# An antibody Fv against a Spongiibacter HPt domain

The binder covers a helical face of an HPt domain-containing protein from Spongiibacter, where small and aliphatic side chains lie beside a histidine and several acidic residues. Structures and outcomes here are computed rather than measured, with each effect judged by comparing predicted interfaces.

Target sequence: MYGRIFTVPNPSHQDINEELRQLQRDYIKKLPGRVTQLVEAWTSNLAQPKEETLQDIYRQAHTIAGTSGVLGIDEVSQAARAIEQVIKERESNDSLSAEETSAAQHSIDILRELSTSSEIKIREINLQRR

Starting Fv: VH: EVQLVQSGAELKKPGESLKISCKASGYSFNHLVIVWVRQMPGEGLEWMGSIFSPFTYTRYSLSFEGRVTFSVDKSTTTAYLQWSSLKVSDSAIYYCARLLAPGPDVRILDPWGQGTLVTVSS VL: DIVMTQSPSSLSASVGDRVTITCRASQSIGNELNWYQQKPGKAPKVLIYAASSLQSGIPSRFSGSGSGSHFTLTISSLQPEDFATYYCQEDVSPLWATFGQGTKVEIK

Numbering runs sequentially along each chain and follows no antibody scheme. Binder residues are marked heavy or light, and unmarked residues are the target's.

At the start, heavy V33, F52 and L99 gather around target H106, while heavy F52, heavy Y57 and light L95 cover I110. Heavy F55 rests on Q78 and A79. Heavy R59, R98 and R107 form salt bridges with E113, E99 and D109, respectively. Each trial mutates the parent, meaning the best design so far.

## 1. Heavy F55->H, heavy L100->T, light W96->H

With heavy F55->H, heavy L100->T and light W96->H, the modelled interface deteriorates sharply. The histidine at heavy 55 keeps Q78 but loses A79, whose methyl group probably suits a phenyl ring better. Heavy 100 only grazes the target before and after, and light 96 has no stable contact. Heavy F52 also loses S107, and heavy Y27 its hydrogen bond to the E99 backbone. No one mutation can be blamed, and all are dropped.

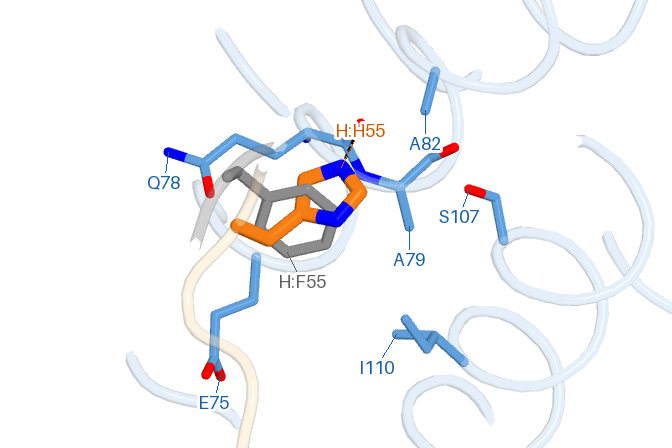
Heavy F55->H near Q78 and A79, with the old side chain gray, the new one orange and target residues blue. Each close-up shows one of several predicted models, with close polar atoms joined by dashes; the text counts only contacts that most of the models share.

## 2. Heavy Y57->F, heavy D105->V, light P94->S

Heavy Y57->F, heavy D105->V and light P94->S leave the modelled interface about the same. Heavy 57 still touches E75, I110 and L114 without its hydroxyl, and heavy 105 stays unengaged. Light S94 gains hydrogen bonds to H106 and D109, but heavy Y27 lets go of E99 and heavy F52 of S107. Gains and losses may cancel, and the parent stays.

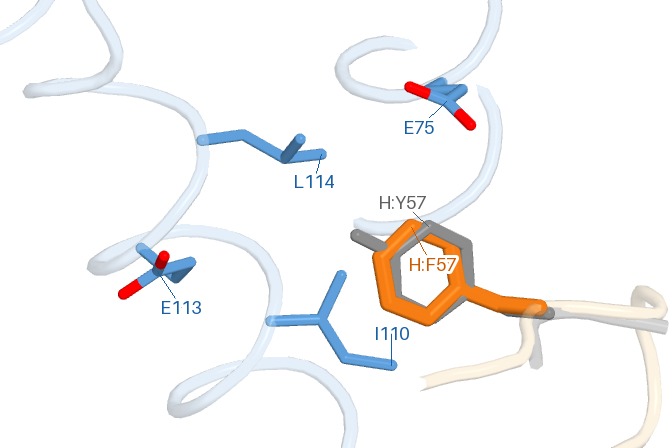
Heavy Y57->F beside E75, I110 and L114.

## 3. Heavy Y27->R, F55->E and Y57->H

Heavy Y27->R, F55->E and Y57->H make the modelled interface deteriorate severely. The variant cannot be placed reliably, so its contacts are unknown. In the parent, all three aromatic rings lie against the target, and charged or more polar replacements plausibly serve poorly over residues such as A79 and I110. None is kept.

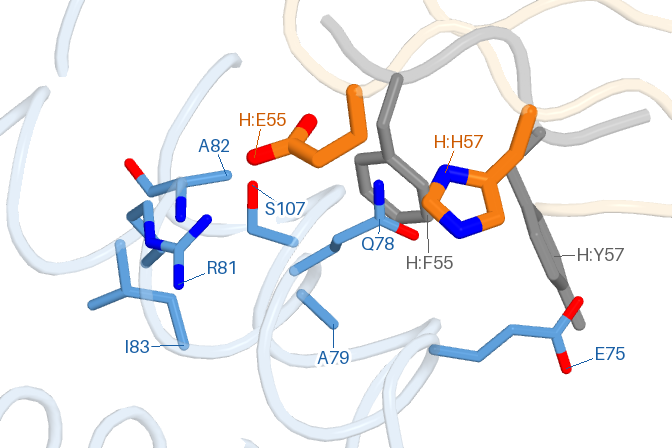
Heavy F55->E and Y57->H laid onto the parent's pose, near E75, Q78 and A79.

## 4. Heavy L100->F

With heavy L100->F alone, the modelled interface improves. The leucine in CDR-H3 only brushes E99, S102 and H106, whereas phenylalanine settles against A98, E99 and S102. The larger ring seems to span a gap to the helix. Heavy P102 also reaches A98, and heavy Y27 gains E100 while losing its hydrogen bond to the E99 backbone. This design becomes the parent.

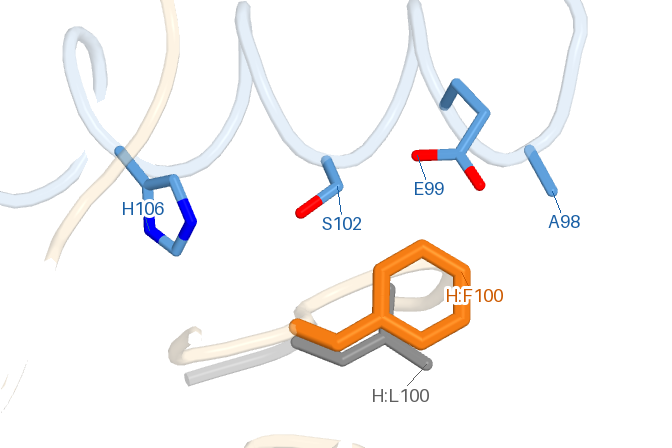
Heavy L100->F with A98, E99, S102 and H106.

## 5. Heavy F55->Y, Y57->F and A101->S

When heavy F55->Y, Y57->F and A101->S are combined, the modelled interface deteriorates. Each merely adds or removes a hydroxyl, yet the CDR-H2 contacts shift: heavy 55 moves from E75, Q78 and A79 to A82, and heavy 57 takes over Q78 and A79. Heavy S101 keeps the backbone hydrogen bond to S102, but heavy F100 loses E99 and heavy P102 loses A98. The disturbed packing may outweigh a new salt bridge from heavy D105 to R112. The parent stands.

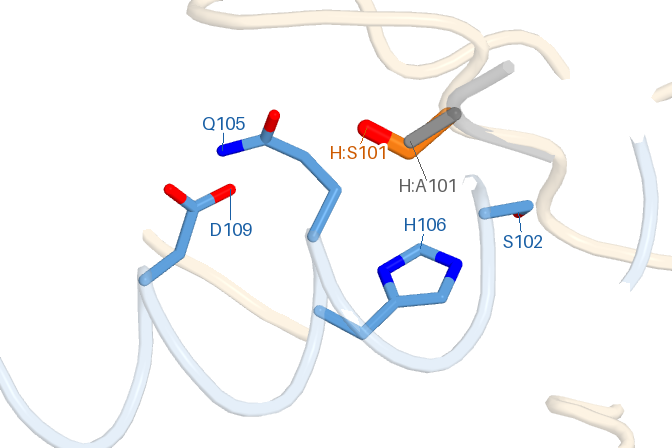
Heavy A101->S near S102, Q105 and H106.

## 6. Heavy V33->A, heavy P102->L, light S93->R

Heavy V33->A, heavy P102->L and light S93->R go in together, and the modelled interface improves. Light 93 in CDR-L3, previously without a steady partner, now forms a salt bridge with E113. Heavy A33 draws back from H106, and heavy L102 loses the proline's contact with A98. Heavy F55 gains A82 and I110, while heavy Y57 gives up E75 and L114.

The salt bridge is an appealing explanation on this acidic surface, but it is not tested alone. All three mutations are carried forward, though heavy D105 now sits near the like-charged D109.

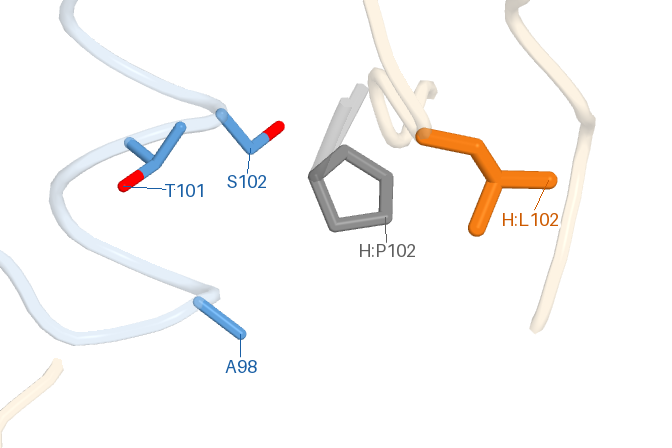
Heavy P102->L beside A98, T101 and S102.

## 7. Heavy F52->Y

Heavy F52->Y leaves the modelled interface essentially unchanged. This CDR-H2 ring stays on H106, S107 and I110, and now hydrogen-bonds to S107 and the A103 backbone. Heavy D105 also stops crowding D109. The new bonds may only repay the cost of taking a hydroxyl out of water. The parent is retained.

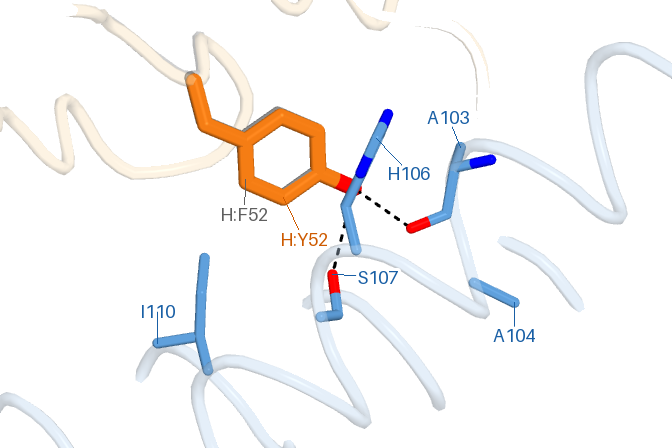
Heavy F52->Y among A103, H106, S107 and I110.

## 8. Heavy N30->F, L32->R and Y57->F

After heavy N30->F, L32->R and Y57->F, the modelled interface deteriorates. In CDR-H1, heavy 30 loses a glancing contact with E89, and heavy 32 has no steady partner in either form. Heavy F57 keeps I110 and adds E75, while heavy F55 loses I110. These small shifts do not clearly explain the result, and the set is discarded.

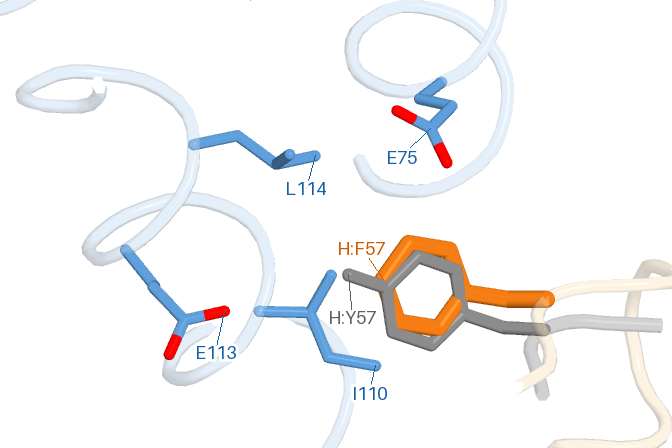
Heavy Y57->F with E75, I110, E113 and L114.

## 9. Heavy H31->Y, F52->Y and T56->S

On combining heavy H31->Y, F52->Y and T56->S, the modelled interface improves. Heavy Y31 covers V86 and A103 as the histidine does, heavy Y52 repeats its bonds to S107 and the A103 backbone, and heavy 56 remains unengaged. Heavy A33 closes on H106, and heavy D105 clears D109.

Since heavy F52->Y alone makes no difference to this same parent, the gain probably involves the other mutations or the combination. Tyrosine at heavy 31 may cover its nonpolar patch more fully. All three pass into the new parent.

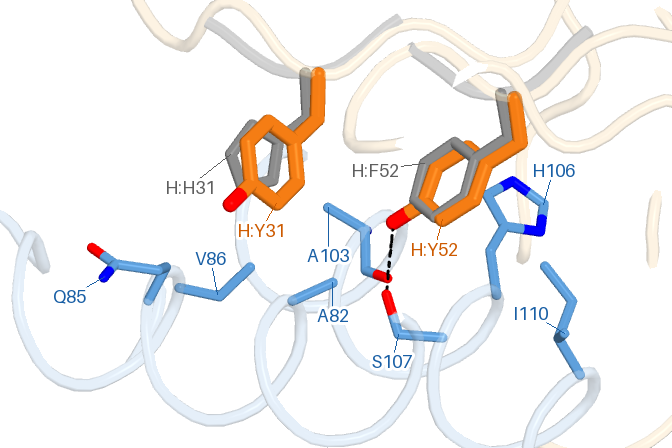
Heavy F52->Y and H31->Y near V86, A103, H106 and S107.

## 10. Heavy F29->K

With heavy F29->K, the modelled interface holds level. The CDR-H1 phenylalanine lies against V86, E100 and A103, whereas lysine makes a salt bridge with E100 and a hydrogen bond to the E89 backbone. Polar contacts apparently make up for the lost packing without surpassing it, so the parent stays.

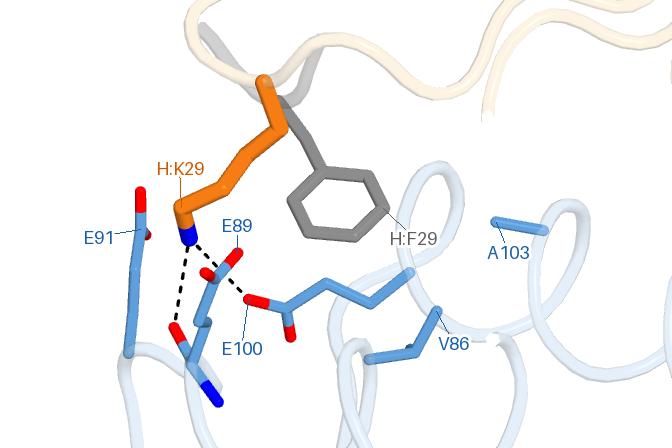
Heavy F29->K near V86, E89, E100 and A103.

## 11. Heavy F100->Y

Heavy F100->Y makes no appreciable difference to the modelled interface. The tyrosine keeps S102 but loses A98 and E99, while heavy Y57 picks up E75. Either ring seems acceptable, so the gain in trial 4 may owe more to aromatic bulk than to those particular contacts. Phenylalanine is retained.

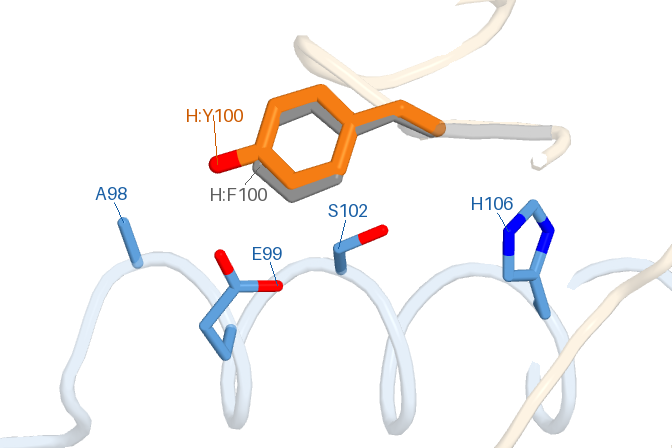
Heavy F100->Y beside A98, E99 and S102.

## 12. Heavy F29->Y

After heavy F29->Y, the modelled interface is much as before. The ring keeps E100 and A103 and trades V86 for E99. Together with the lysine result, this suggests a tolerant position between nonpolar and acidic patches. The mutation is not kept.

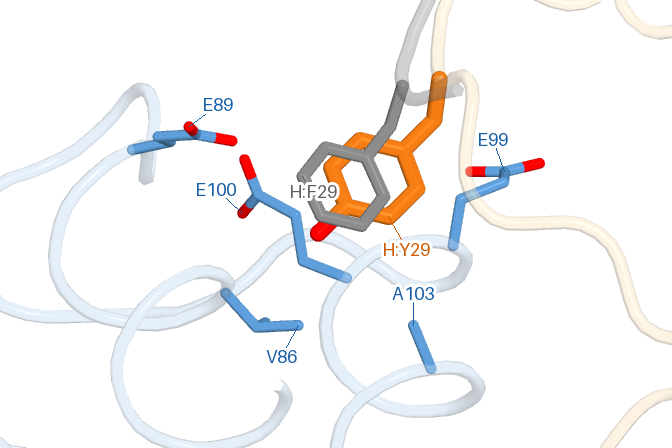
Heavy F29->Y with V86, E99, E100 and A103.

## 13. Heavy F29->Y, Y52->F and F55->G

Heavy F29->Y, Y52->F and F55->G together cause the modelled interface to deteriorate. Glycine at heavy 55 offers only a backbone hydrogen bond to Q78, in place of a ring covering Q78, A79, A82 and I110. Heavy 52 loses its hydrogen bonds and its contact with I110, heavy Y29 disengages, and heavy D105 again approaches D109. Exchanging phenylalanine and tyrosine at heavy 29 or 52 is neutral in the single trials, so the missing ring is the likeliest cause, though it is not isolated. The parent stands.

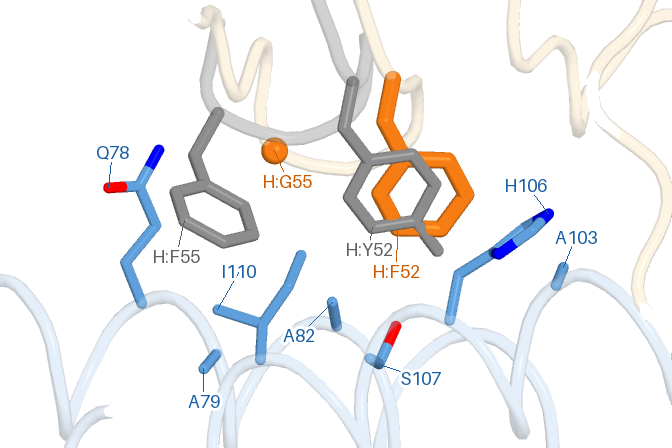
Heavy Y52->F and F55->G near Q78, A79, A82, S107 and I110.

## 14. Heavy A33->V, Y52->F and R107->K

With heavy A33->V, Y52->F and R107->K, the modelled interface is effectively unchanged. Heavy V33 still touches H106, and heavy K107 preserves the salt bridge to D109, suggesting that either positive side chain serves. Heavy F52 keeps its packing without the hydrogen bonds. Heavy Y31 gains a hydrogen bond to E89, while heavy F29 and F55 lose some packing. None of these mutations is adopted.

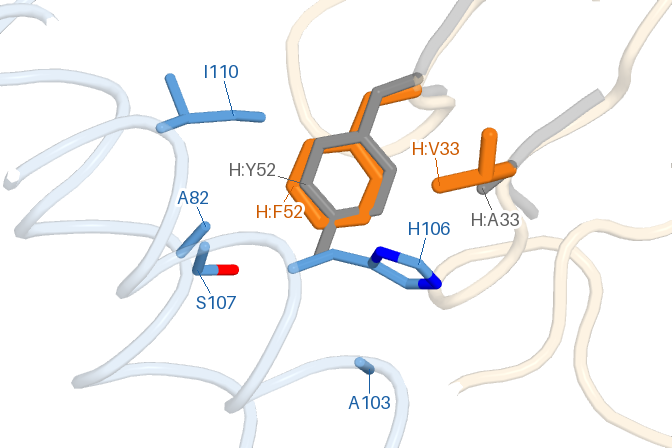
Heavy Y52->F and A33->V around A103, H106, S107 and I110.

## The resulting design

The best design is that of trial 9, carrying heavy H31->Y, V33->A, F52->Y, T56->S, L100->F and P102->L, plus light S93->R. Its modelled interface is greatly improved over the start and is predicted with confidence.

Final Fv: VH: EVQLVQSGAELKKPGESLKISCKASGYSFNYLAIVWVRQMPGEGLEWMGSIYSPFSYTRYSLSFEGRVTFSVDKSTTTAYLQWSSLKVSDSAIYYCARLFALGPDVRILDPWGQGTLVTVSS VL: DIVMTQSPSSLSASVGDRVTITCRASQSIGNELNWYQQKPGKAPKVLIYAASSLQSGIPSRFSGSGSGSHFTLTISSLQPEDFATYYCQEDVRPLWATFGQGTKVEIK

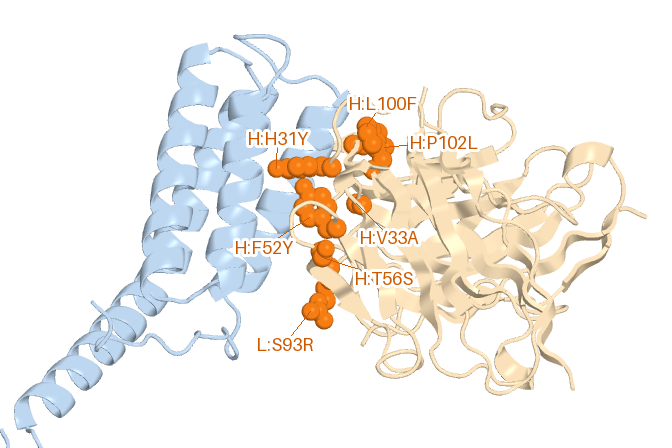
The whole final complex, with the target pale blue, the binder pale orange and side chains that differ from the start as orange spheres.

## What this target wants

The predictions favor aromatic rings laid against the helices: heavy 52 over H106, S107 and I110, heavy F55 over Q78, A79 and A82, and heavy 100 beside S102. Phenylalanine or tyrosine serves at heavy 52 and 100, and heavy L100->F is the only gain traced to a single mutation. Heavy Y31 over V86 and A103 fits the pattern, though its evidence is shared with other mutations.

They also favor positive charges facing the acidic residues: heavy R98 at E99, arginine or lysine at heavy 107 against D109, and heavy R59 with light R93 at E113. Heavy 29 accepts either aromatic packing or a lysine.

The main thing to avoid is replacing heavy F55, since every variant that does so has a poorer modelled interface, although each carries other mutations too. Extra hydrogen bonds alone bring no predicted gain here, so the predictions favor keeping the rings and charge pairs in place over trading them for such bonds.